Engineer: The target is a DUF4286 family protein from Pseudomonadota, possibly one domain of it: MSVAPHLLVVAVQVDPAVEKDWNDWYDKVHLPDIAGCPGFLSGARYQSVDEKGERHYLTVYELSNPDALKTSEFAKLRGWGPFVGKVTYTSRCYSRLTGEKAGS

The starting nanobody, numbered sequentially along its chain: QVQLVESGGGLVQAGGSLRLSCAASGYTGDFYSMGWFRQAPGKEREGVAAMYIGRDYTLYADSVKGRFTISRDKGKNTVYLQMDSLKPEDTATYYCAATPKRYIAEGDYHWGQGTQVTVSS

Co-folded model of the target and the binder:
């Protein structure tokens, strides 16, 4: 298993009033749709709770190349759908500097 | 030209039922999503129910969960909203909406003309 050359990292906080529905939609619709786009190798969601008790979500998509973000497939599927206006987020593509894989 | 035509609205007593239909034409593939919105006079339009066709996934507003059911007719881009246990607060114009697979950014929808549902006490 190789370490991915590029990542799309999406950090999100969501309005608590829609959080349950947003998580369910993200897991069942949004994540698989985005991860299925050309140039996307995988996608995973993570959560954390900070010292103030606020919940933070992170999605990490592994990309084969940064041009994955320029396809019409991705352009048609990106965005928050019915949750527009209910999320605060950042989205950034990272290119790998170094990599170390375990147990190859 | 995608066209959405709603039907099935009307006047009903509280506790009653109605079934709304939305027939789509001008599009031969499956939509990415189809759903229902409603707007009461002087209120903002709000989402009621949505269906994501390729994932067989449904989503409901909290105010209608357990009372409303969205469904579709396979092979005919037609979506239904079964509305049971209706309340006066469900009174609104109900709009069908659909998003083709090739265009989902920023929540863009094709909209129907709306059908009136009036629930009397």
């Amino acid at each position: 298993m190789s370490v991915a050359p590029h990542l799309l990292v999406v950090a999100v906080q969501v309005d608590p009033a829609v959080e349950k529905d947003w998580n369910d939609w993200y897991d069942k619709v949004h994540l698989p749709d985005i991860a299925g786009c050309p140039g996307f190798l995988s996608g995973a969601r993570y959560q954390s709770v900070d010292e103030k008790g606020e919940r933070h979500y992170l999605t990490v998509y592994e990309l084969s190349n940064p041009d994955a973000l320029k396809t019409s497939e991705f352009a048609k599927l990106r965005g928050w759908g019915p949750f527009v206006g209910k999320v605060t987020y950042t989205s950034r593509c990272y290119s790998r500097l170094t990599g170390e894989k375990a147990g190859s | 030209q995608v066209q959405l035509v709603e039907s099935g609205g009307g006047l009903v007593q509280a506790g009653g039922s109605l079934r709304l239909s939305c027939a789509a034409s001008g599009y031969t593939g499956d939509f990415y999503s189809m759903g229902w919105f409603r707007q009461a006079p002087g209120k903002e339009r709000e989402g009621v129910a949505a269906m994501y066709i390729g994932r067989d996934y449904t989503l409901y507003a909290d105010s209608v969960k357990g009372r409303f059911t969205i469904s579709r007719d396979k092979g005919k881009n037609t979506v239904y909203l079964q509305m049971d246990s209706l309340k006066p607060e469900d009174t609104a114009t109900y709009y069908c909406a659909a998003t083709p697979k090739r265009y989902i950014a920023e929540g863009d929808y094709h909209w129907g003309q709306g059908t009136q549902v009036t629930v009397s006490s």

Analyst: All structures and outcomes here are computed predictions, not experimental measurements.

Engineer: What does Tyr32Val/Tyr52Gly/Tyr57Phe do to the starting design?

Analyst: Predicted affinity decreases. In the starting binder, Tyr32 of CDR1 hydrogen-bonds to target Asp33 and rests on Leu77. In CDR2, Tyr52 covers target Trp25 and Val29, while Tyr57 lies along the same helix, hydrogen-bonding to Asp24 and the Trp25 backbone. The mutant cannot be placed reliably. Losing aromatic surface and hydroxyls may be why, but the substitutions cannot be judged separately.

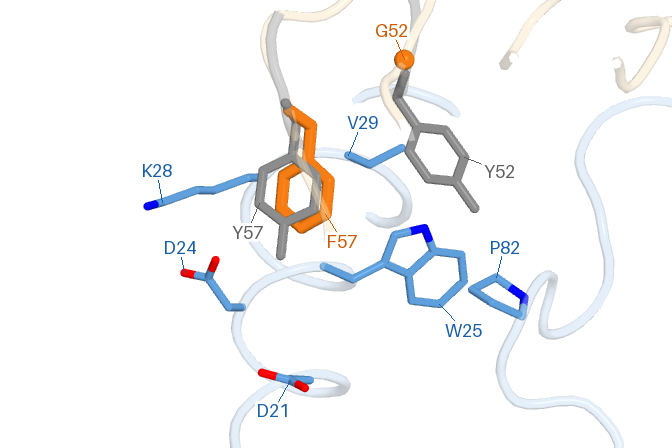
Tyr57Phe and Tyr52Gly near target Asp24, Trp25 and Val29, with old side chains gray, new ones orange and target residues blue. These views use one predicted model apiece and draw its polar contacts as dashes; the discussion ignores those that don't recur across predictions.

Engineer: And Tyr32Asn/Arg55Tyr/Ile104Val?

Analyst: This also decreases predicted affinity, and leaves the binding mode uncertain. The binder's Arg55, in CDR2, lies against target Val29 and Pro32 and forms a salt bridge with Asp33, whereas its Ile104, in CDR3, has no consistent contact. Changing Tyr32 and Arg55 together disturbs both partners of Asp33, a possible cause.

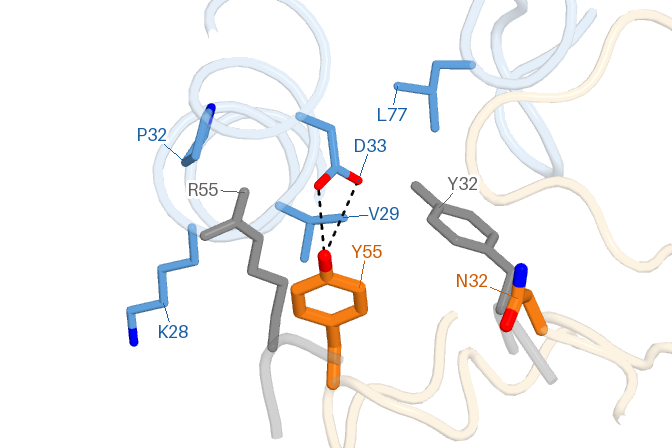
Arg55Tyr and Tyr32Asn with target Val29, Pro32, Asp33 and Leu77.

Engineer: What about Arg102Asn alone, in CDR3?

Analyst: Predicted affinity increases greatly. The arginine simply leaned on target Lys76. Asparagine settles against Leu77, Arg78 and Gly79, where a helix gives way to a loop. It hydrogen-bonds to the backbone of Leu77, Gly79 and Gly81, and its main chain pairs with that of Lys76. The neighboring binder Tyr103 gains a main-chain bond to Gly81. A short amide that both donates and accepts hydrogen bonds seems well suited to backbone left accessible by glycines. This mutant becomes the incumbent.

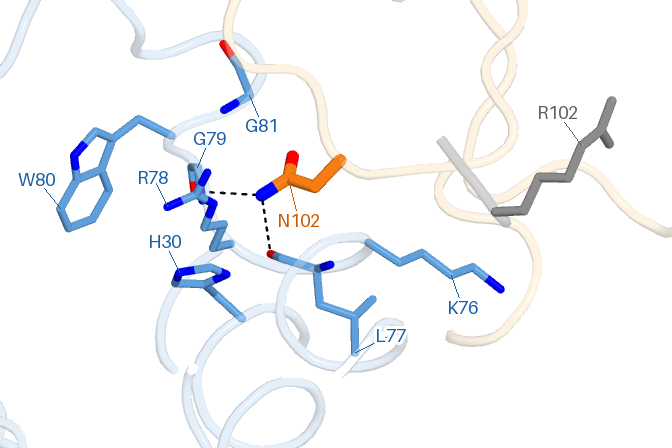
Arg102Asn beside the target segment from Lys76 to Gly81.

Engineer: On that background, how does Arg55Ser/Asn102Ser/Tyr103Asn fare?

Analyst: There is a large decrease in predicted affinity, with no dependable model of the complex. Serine cannot reproduce the binder's Arg55 salt bridge to target Asp33, and at 102 it probably offers the target loop fewer hydrogen bonds than an amide. Replacing Tyr103 may disturb its main-chain bond to target Gly81 as well.

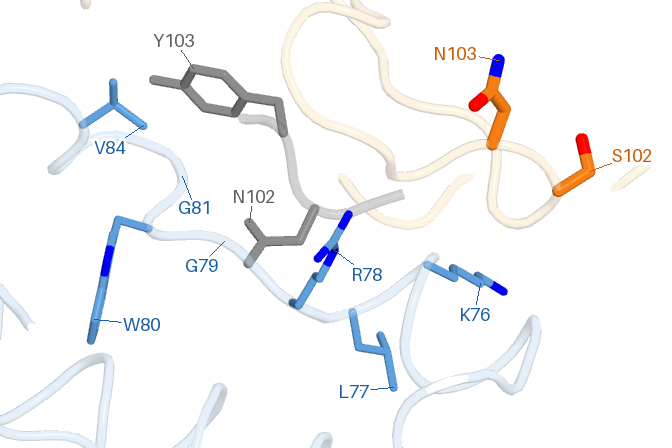
Asn102Ser and Tyr103Asn near target Leu77, Gly79 and Gly81.

Engineer: What happens with Tyr52Gln?

Analyst: Predicted affinity decreases sharply, and the mutant finds no convincing position on the target. The binder's Tyr52 ring covers target Trp25 and Val29, a hydrophobic patch on the helix. A flexible, polar glutamine is presumably a poor substitute for that flat surface.

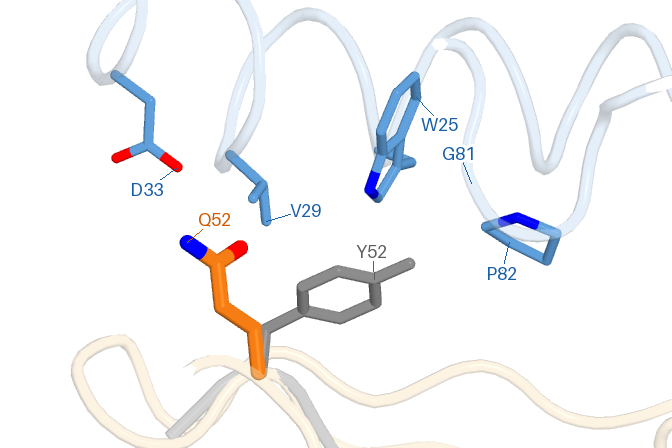
Tyr52Gln with target Trp25, Val29 and Pro82.

Engineer: How about Leu59Val/Lys101Ser/Tyr103Trp?

Analyst: That decreases predicted affinity. The binder's Leu59, in CDR2, reaches target Asp21 and Phe83, but the shorter valine only grazes Pro82. In CDR3, serine at 101 still meets target Lys76. Tryptophan at 103 touches target Gly81 without the former main-chain bond, and binder Asn102 no longer rests against Gly79. Looser contact in either CDR could account for the result.

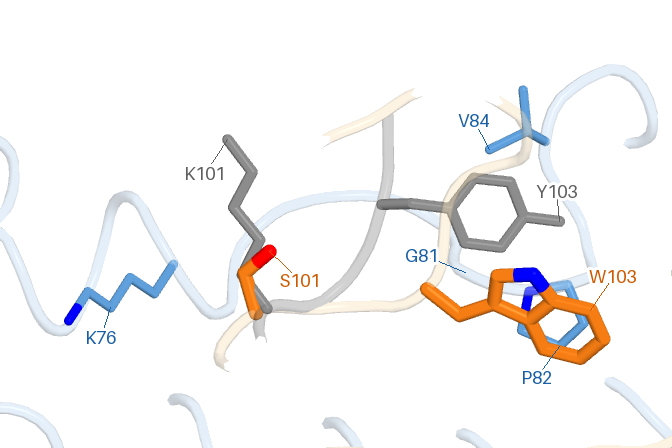
Tyr103Trp and Lys101Ser with target Lys76, Gly81 and Pro82.

Engineer: What is predicted for Tyr52Phe/Tyr57Trp/Asn102Met?

Analyst: A large decrease in affinity. Phenylalanine at 52 keeps target Trp25 and Val29 and adds Pro82. Tryptophan at 57 keeps the helix contacts, apart from the bond to the Trp25 backbone. Methionine at 102 spreads across the target loop to Trp25, but only its main-chain bond to Lys76 remains of the hydrogen bonds there, and binder Tyr103 loses its bond to Gly81. Nonpolar contact may not replace that polar network, though methionine is not isolated here.

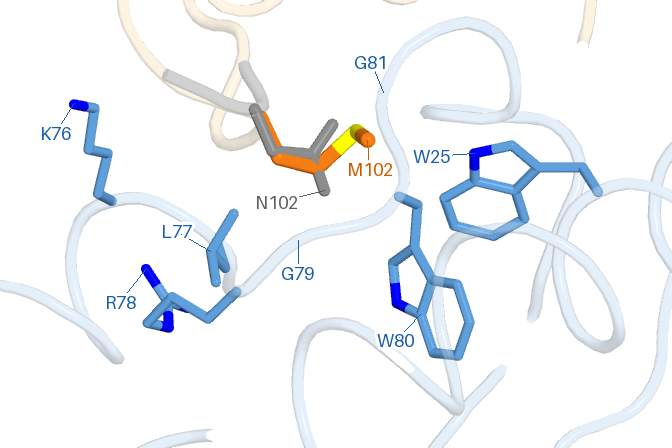
Asn102Met with target Trp25 and the segment from Lys76 to Gly81.

Engineer: And Tyr52Val by itself?

Analyst: Predicted affinity decreases steeply, with no trustworthy binding arrangement. Valine is hydrophobic, but probably too short to cover target Trp25 and Val29 as the ring does. Taken with the glutamine result, this suggests that size and shape matter at binder position 52.

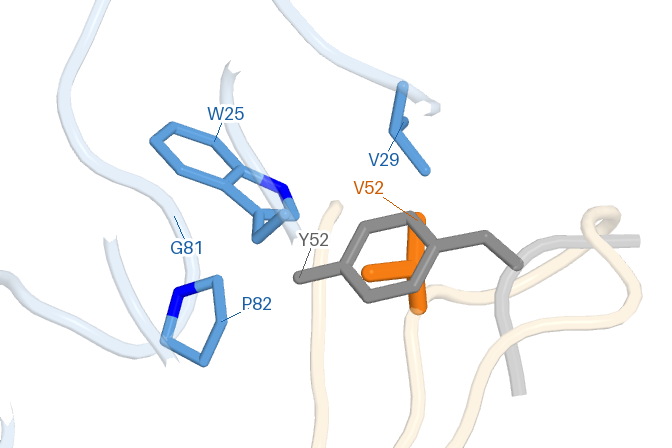
Tyr52Val near target Trp25 and Val29.

Engineer: What does Arg55Asn do?

Analyst: It greatly decreases predicted affinity, and the complex can no longer be modelled with confidence. Arginine stretches over target Val29 and Pro32 while pairing with Asp33. Asparagine is polar too, but likely lacks the reach to do both jobs.

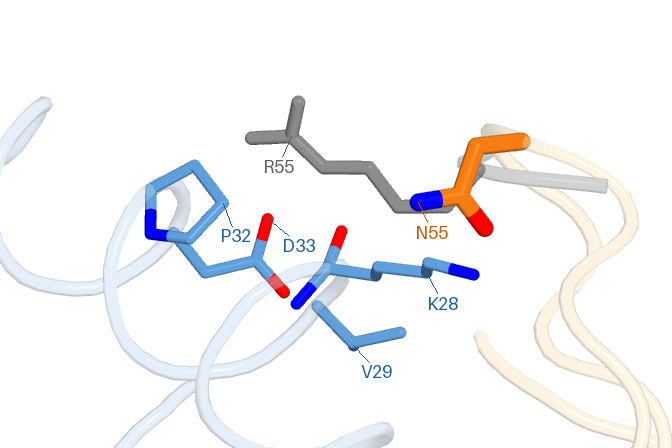
Arg55Asn near target Val29, Pro32 and Asp33.

Engineer: What follows from Leu59Pro?

Analyst: A steep decrease in predicted affinity. Proline loses the leucine's contacts with target Asp21 and Phe83, and the binder shifts. Its framework Lys65 gives up a salt bridge with target Asp21 and approaches the like-charged Lys20, while its Tyr32 loses the bond to Asp33. Proline restricts the backbone and lacks an amide hydrogen, so it may distort this end of CDR2.

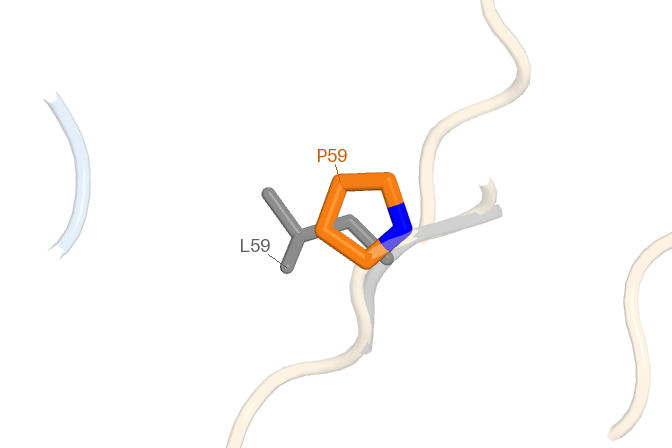
Leu59Pro, with no target residue near enough to be drawn.

Engineer: How does Tyr103His compare with the incumbent?

Analyst: Predicted affinity decreases by a wide margin. The main-chain bond to target Gly81 disappears, histidine finds no lasting contact, and the binder moves. Its Lys101 leaves target Lys76, and its Asn102 loses the bonds to Lys76 and Leu77. Position 103 may influence how CDR3 sits, although the contacts do not show why histidine has this effect.

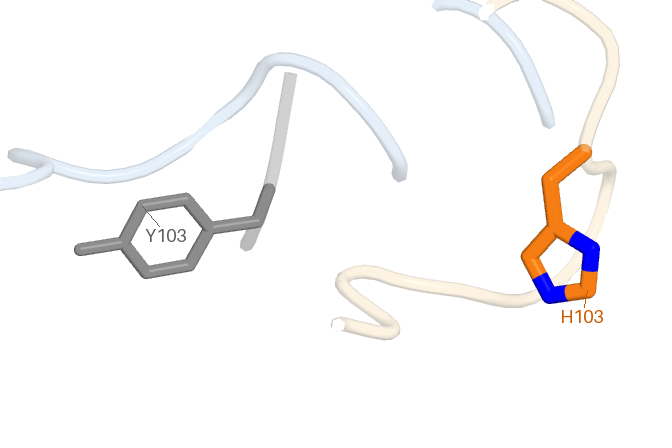
Tyr103His, with no target residue within drawing range.

Engineer: What about Tyr32Phe/Arg55Lys/Tyr57Phe?

Analyst: Affinity is predicted to decrease. Both phenylalanines keep their ring contacts, but the hydrogen bonds go, from binder position 32 to target Asp33 and from 57 to Asp24 and Trp25. Lysine at 55 preserves the Asp33 salt bridge yet loses target Pro32. In CDR3, Asn102 gains a bond to target Arg78 but loses contact with Gly79, and Tyr103 loses its Gly81 bond. Small losses may be adding up.

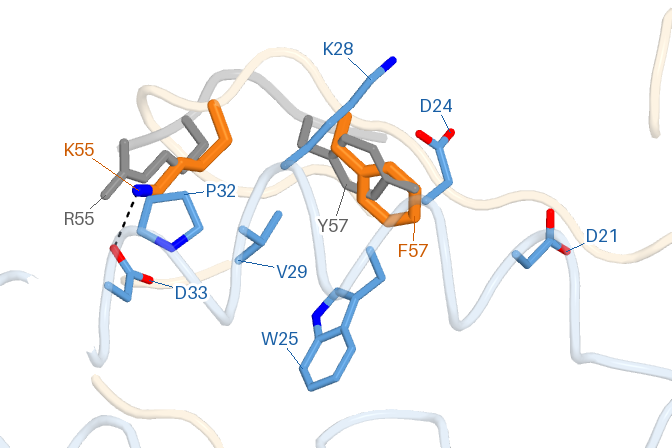
Tyr57Phe and Arg55Lys with target Asp24, Trp25, Val29, Pro32 and Asp33.

Engineer: And Tyr57Phe/Pro100Asn/Lys101Tyr?

Analyst: Predicted affinity increases. Phenylalanine at 57 still lies against target Asp24, Trp25, Lys28 and Val29, so the hydroxyl's bonds appear dispensable here. Binder Leu59 gains contact with Trp25, while Asn102 eases off Gly79. In CDR3, asparagine at 100 only brushes target Lys76, as proline did. Tyrosine at 101 rests against that lysine, which might be better than having another positive charge there. No substitution can take sole credit, and all three enter the incumbent.

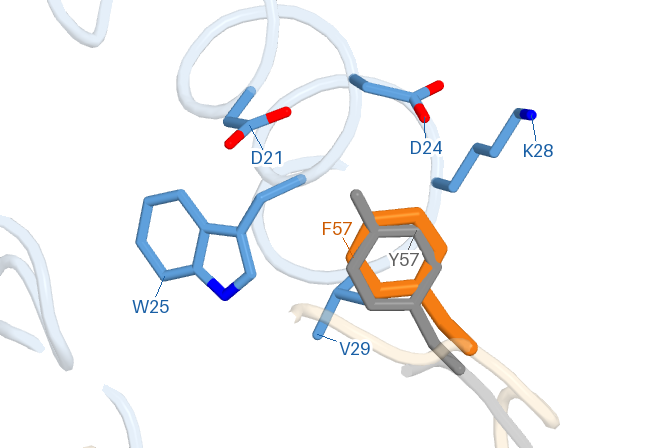
Tyr57Phe beside target Asp24, Trp25, Lys28 and Val29.

Engineer: From there, what does Gly54Lys/Tyr103Asp/Ile104Val do?

Analyst: It increases predicted affinity, and this mutant takes over as incumbent. Lysine at 54, in CDR2, makes glancing contact with target Asp33. In the preceding design, binder Tyr103 and Ile104 merely skimmed target Val84. Now aspartate at 103 sits against Gly79, and valine at 104 has no regular contact. Binder Asn102 adds a bond to the Arg78 backbone, though Tyr32 loses its bond to Asp33. A closer fit to the target loop or better charge matching could contribute, but the effects are not separated.

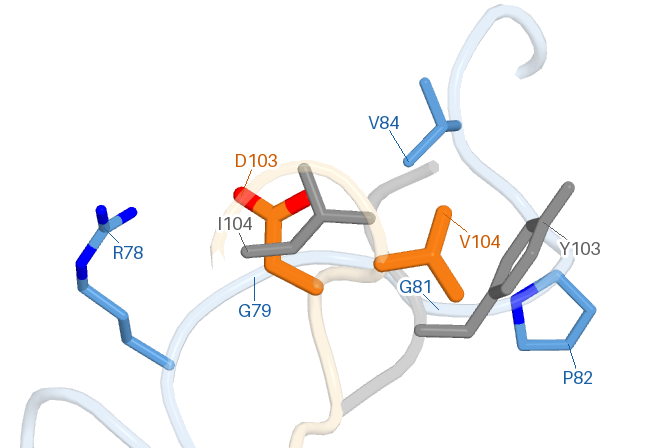
Tyr103Asp and Ile104Val near target Arg78, Gly79 and Val84.

Engineer: What about Arg55Tyr on its own?

Analyst: Predicted affinity is essentially unchanged, so the incumbent keeps arginine. Tyrosine still covers target Val29 and Pro32, and replaces the salt bridge with hydrogen bonds to the side chain and backbone of Asp33. Binder Tyr32 regains its Asp33 bond, while Asn102 loses the one to Gly81. In this background, reach and a polar tip seem sufficient at 55 without a charge.

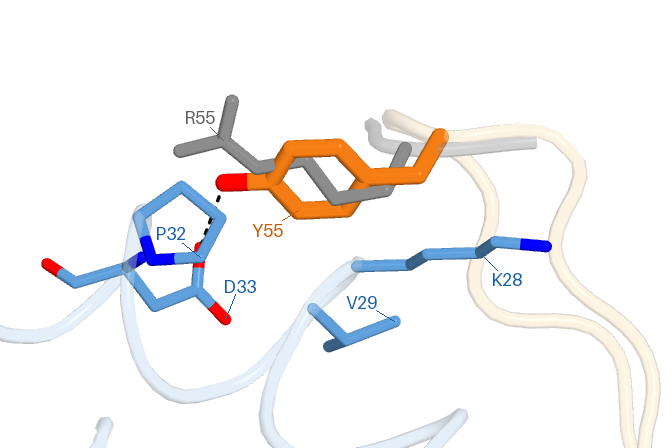
Arg55Tyr with target Val29, Pro32 and Asp33.

Engineer: How does Tyr52Leu/Phe57Gln/Asn100Gly turn out?

Analyst: Predicted affinity decreases heavily, and no reliable placement emerges. Both binder rings that cover target Trp25 and Val29 are removed, which is the likeliest explanation. Binder Asn100 has only slight contact with target Lys76, although glycine could make CDR3 more flexible.

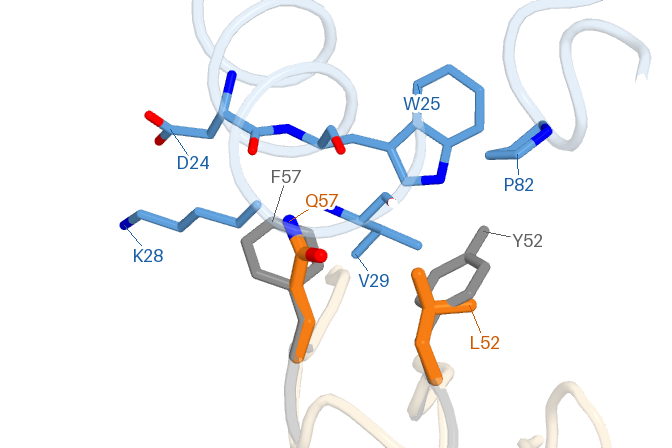
Phe57Gln and Tyr52Leu near target Trp25, Lys28 and Val29.

Engineer: And Lys54Arg/Arg55Leu/Tyr101Phe?

Analyst: The decrease in predicted affinity is large. Leucine at 55 keeps only target Val29, losing Pro32 and the Asp33 salt bridge. Arginine at 54 forms its own bridge to Asp33, and phenylalanine at 101 stays against target Lys76. Binder Tyr32 and Tyr52 even gain hydrogen bonds to Asp33 and Trp25, respectively. A bridge from next door may not make up for the lost coverage at 55, but the contacts do not fully explain the drop.

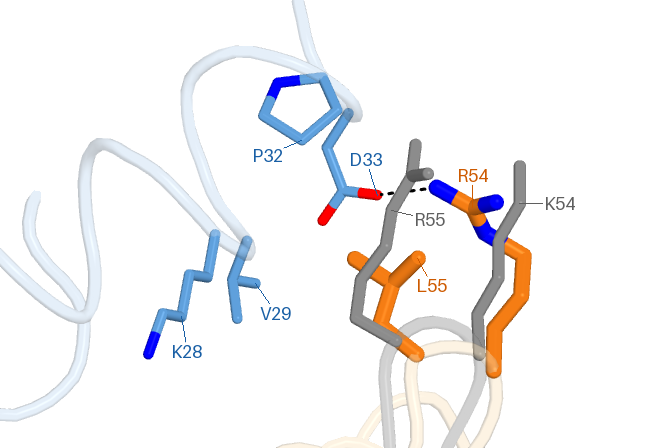
Arg55Leu and Lys54Arg with target Val29, Pro32 and Asp33.

Engineer: What does Phe57Tyr/Tyr101Lys/Asn102Arg give?

Analyst: A large decrease in predicted affinity. Tyrosine at 57 recovers its bonds to target Asp24 and Trp25, and lysine at 101 still meets Lys76. Arginine at 102 reaches target Trp25, bonds to His30 and forms a salt bridge with Asp33. It keeps the Lys76 and Leu77 bonds but loses those to Arg78, Gly79 and Gly81, while binder Leu59 trades Asp21 for Pro82. The result fits the earlier preference for asparagine, though the other reversions may contribute.

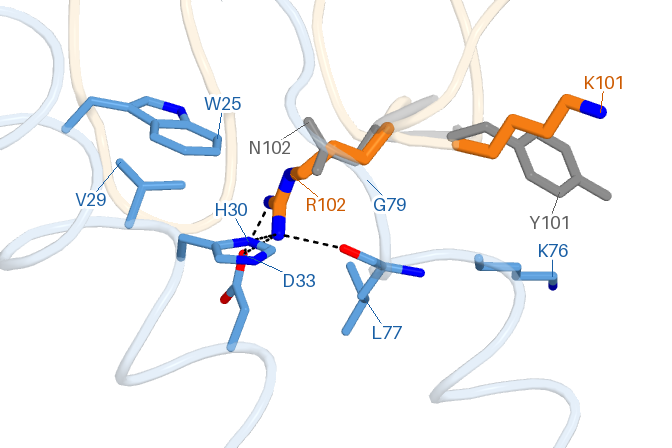
Asn102Arg and Tyr101Lys with target His30, Asp33, Lys76 and Gly79.

Engineer: Which design comes out best overall?

Analyst: The incumbent, carrying Gly54Lys/Tyr57Phe/Pro100Asn/Lys101Tyr/Arg102Asn/Tyr103Asp/Ile104Val. Its interface is modelled with confidence, and its predicted affinity is far above that of the start.

Its sequence is: QVQLVESGGGLVQAGGSLRLSCAASGYTGDFYSMGWFRQAPGKEREGVAAMYIKRDFTLYADSVKGRFTISRDKGKNTVYLQMDSLKPEDTATYYCAATNYNDVAEGDYHWGQGTQVTVSS

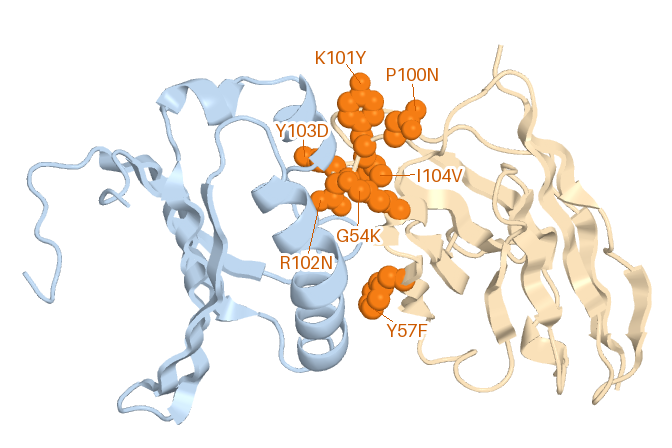
The whole final complex, with the target pale blue, the binder pale orange and side chains that differ from the start as orange spheres.

Engineer: So what does this target want from a binder?

Analyst: The predictions favor gripping two neighboring surfaces. The target's backbone from Lys76 to Gly81 is best served by a short amide, Asn102, the only substitution shown to help by itself. Tyr101 and Asp103 flank it in the best design, though each arrived with other changes.

Along the target helix, the predictions favor aromatic rings over Trp25 and Val29, with tyrosine at binder position 52 and phenylalanine or tyrosine at 57. Position 55 needs enough length to cover Val29 and Pro32 and a polar tip for Asp33, which arginine or tyrosine supplies. Leu59 contacts target Asp21, Trp25 and Phe83, supported by the framework Lys65 salt bridge to Asp21, and binder Tyr32 rests on Leu77.

The predictions argue against glutamine or valine at 52, asparagine at 55, proline at 59, histidine at 103, and trading the backbone hydrogen bonds at 102 for a longer side chain that merely touches more of the target.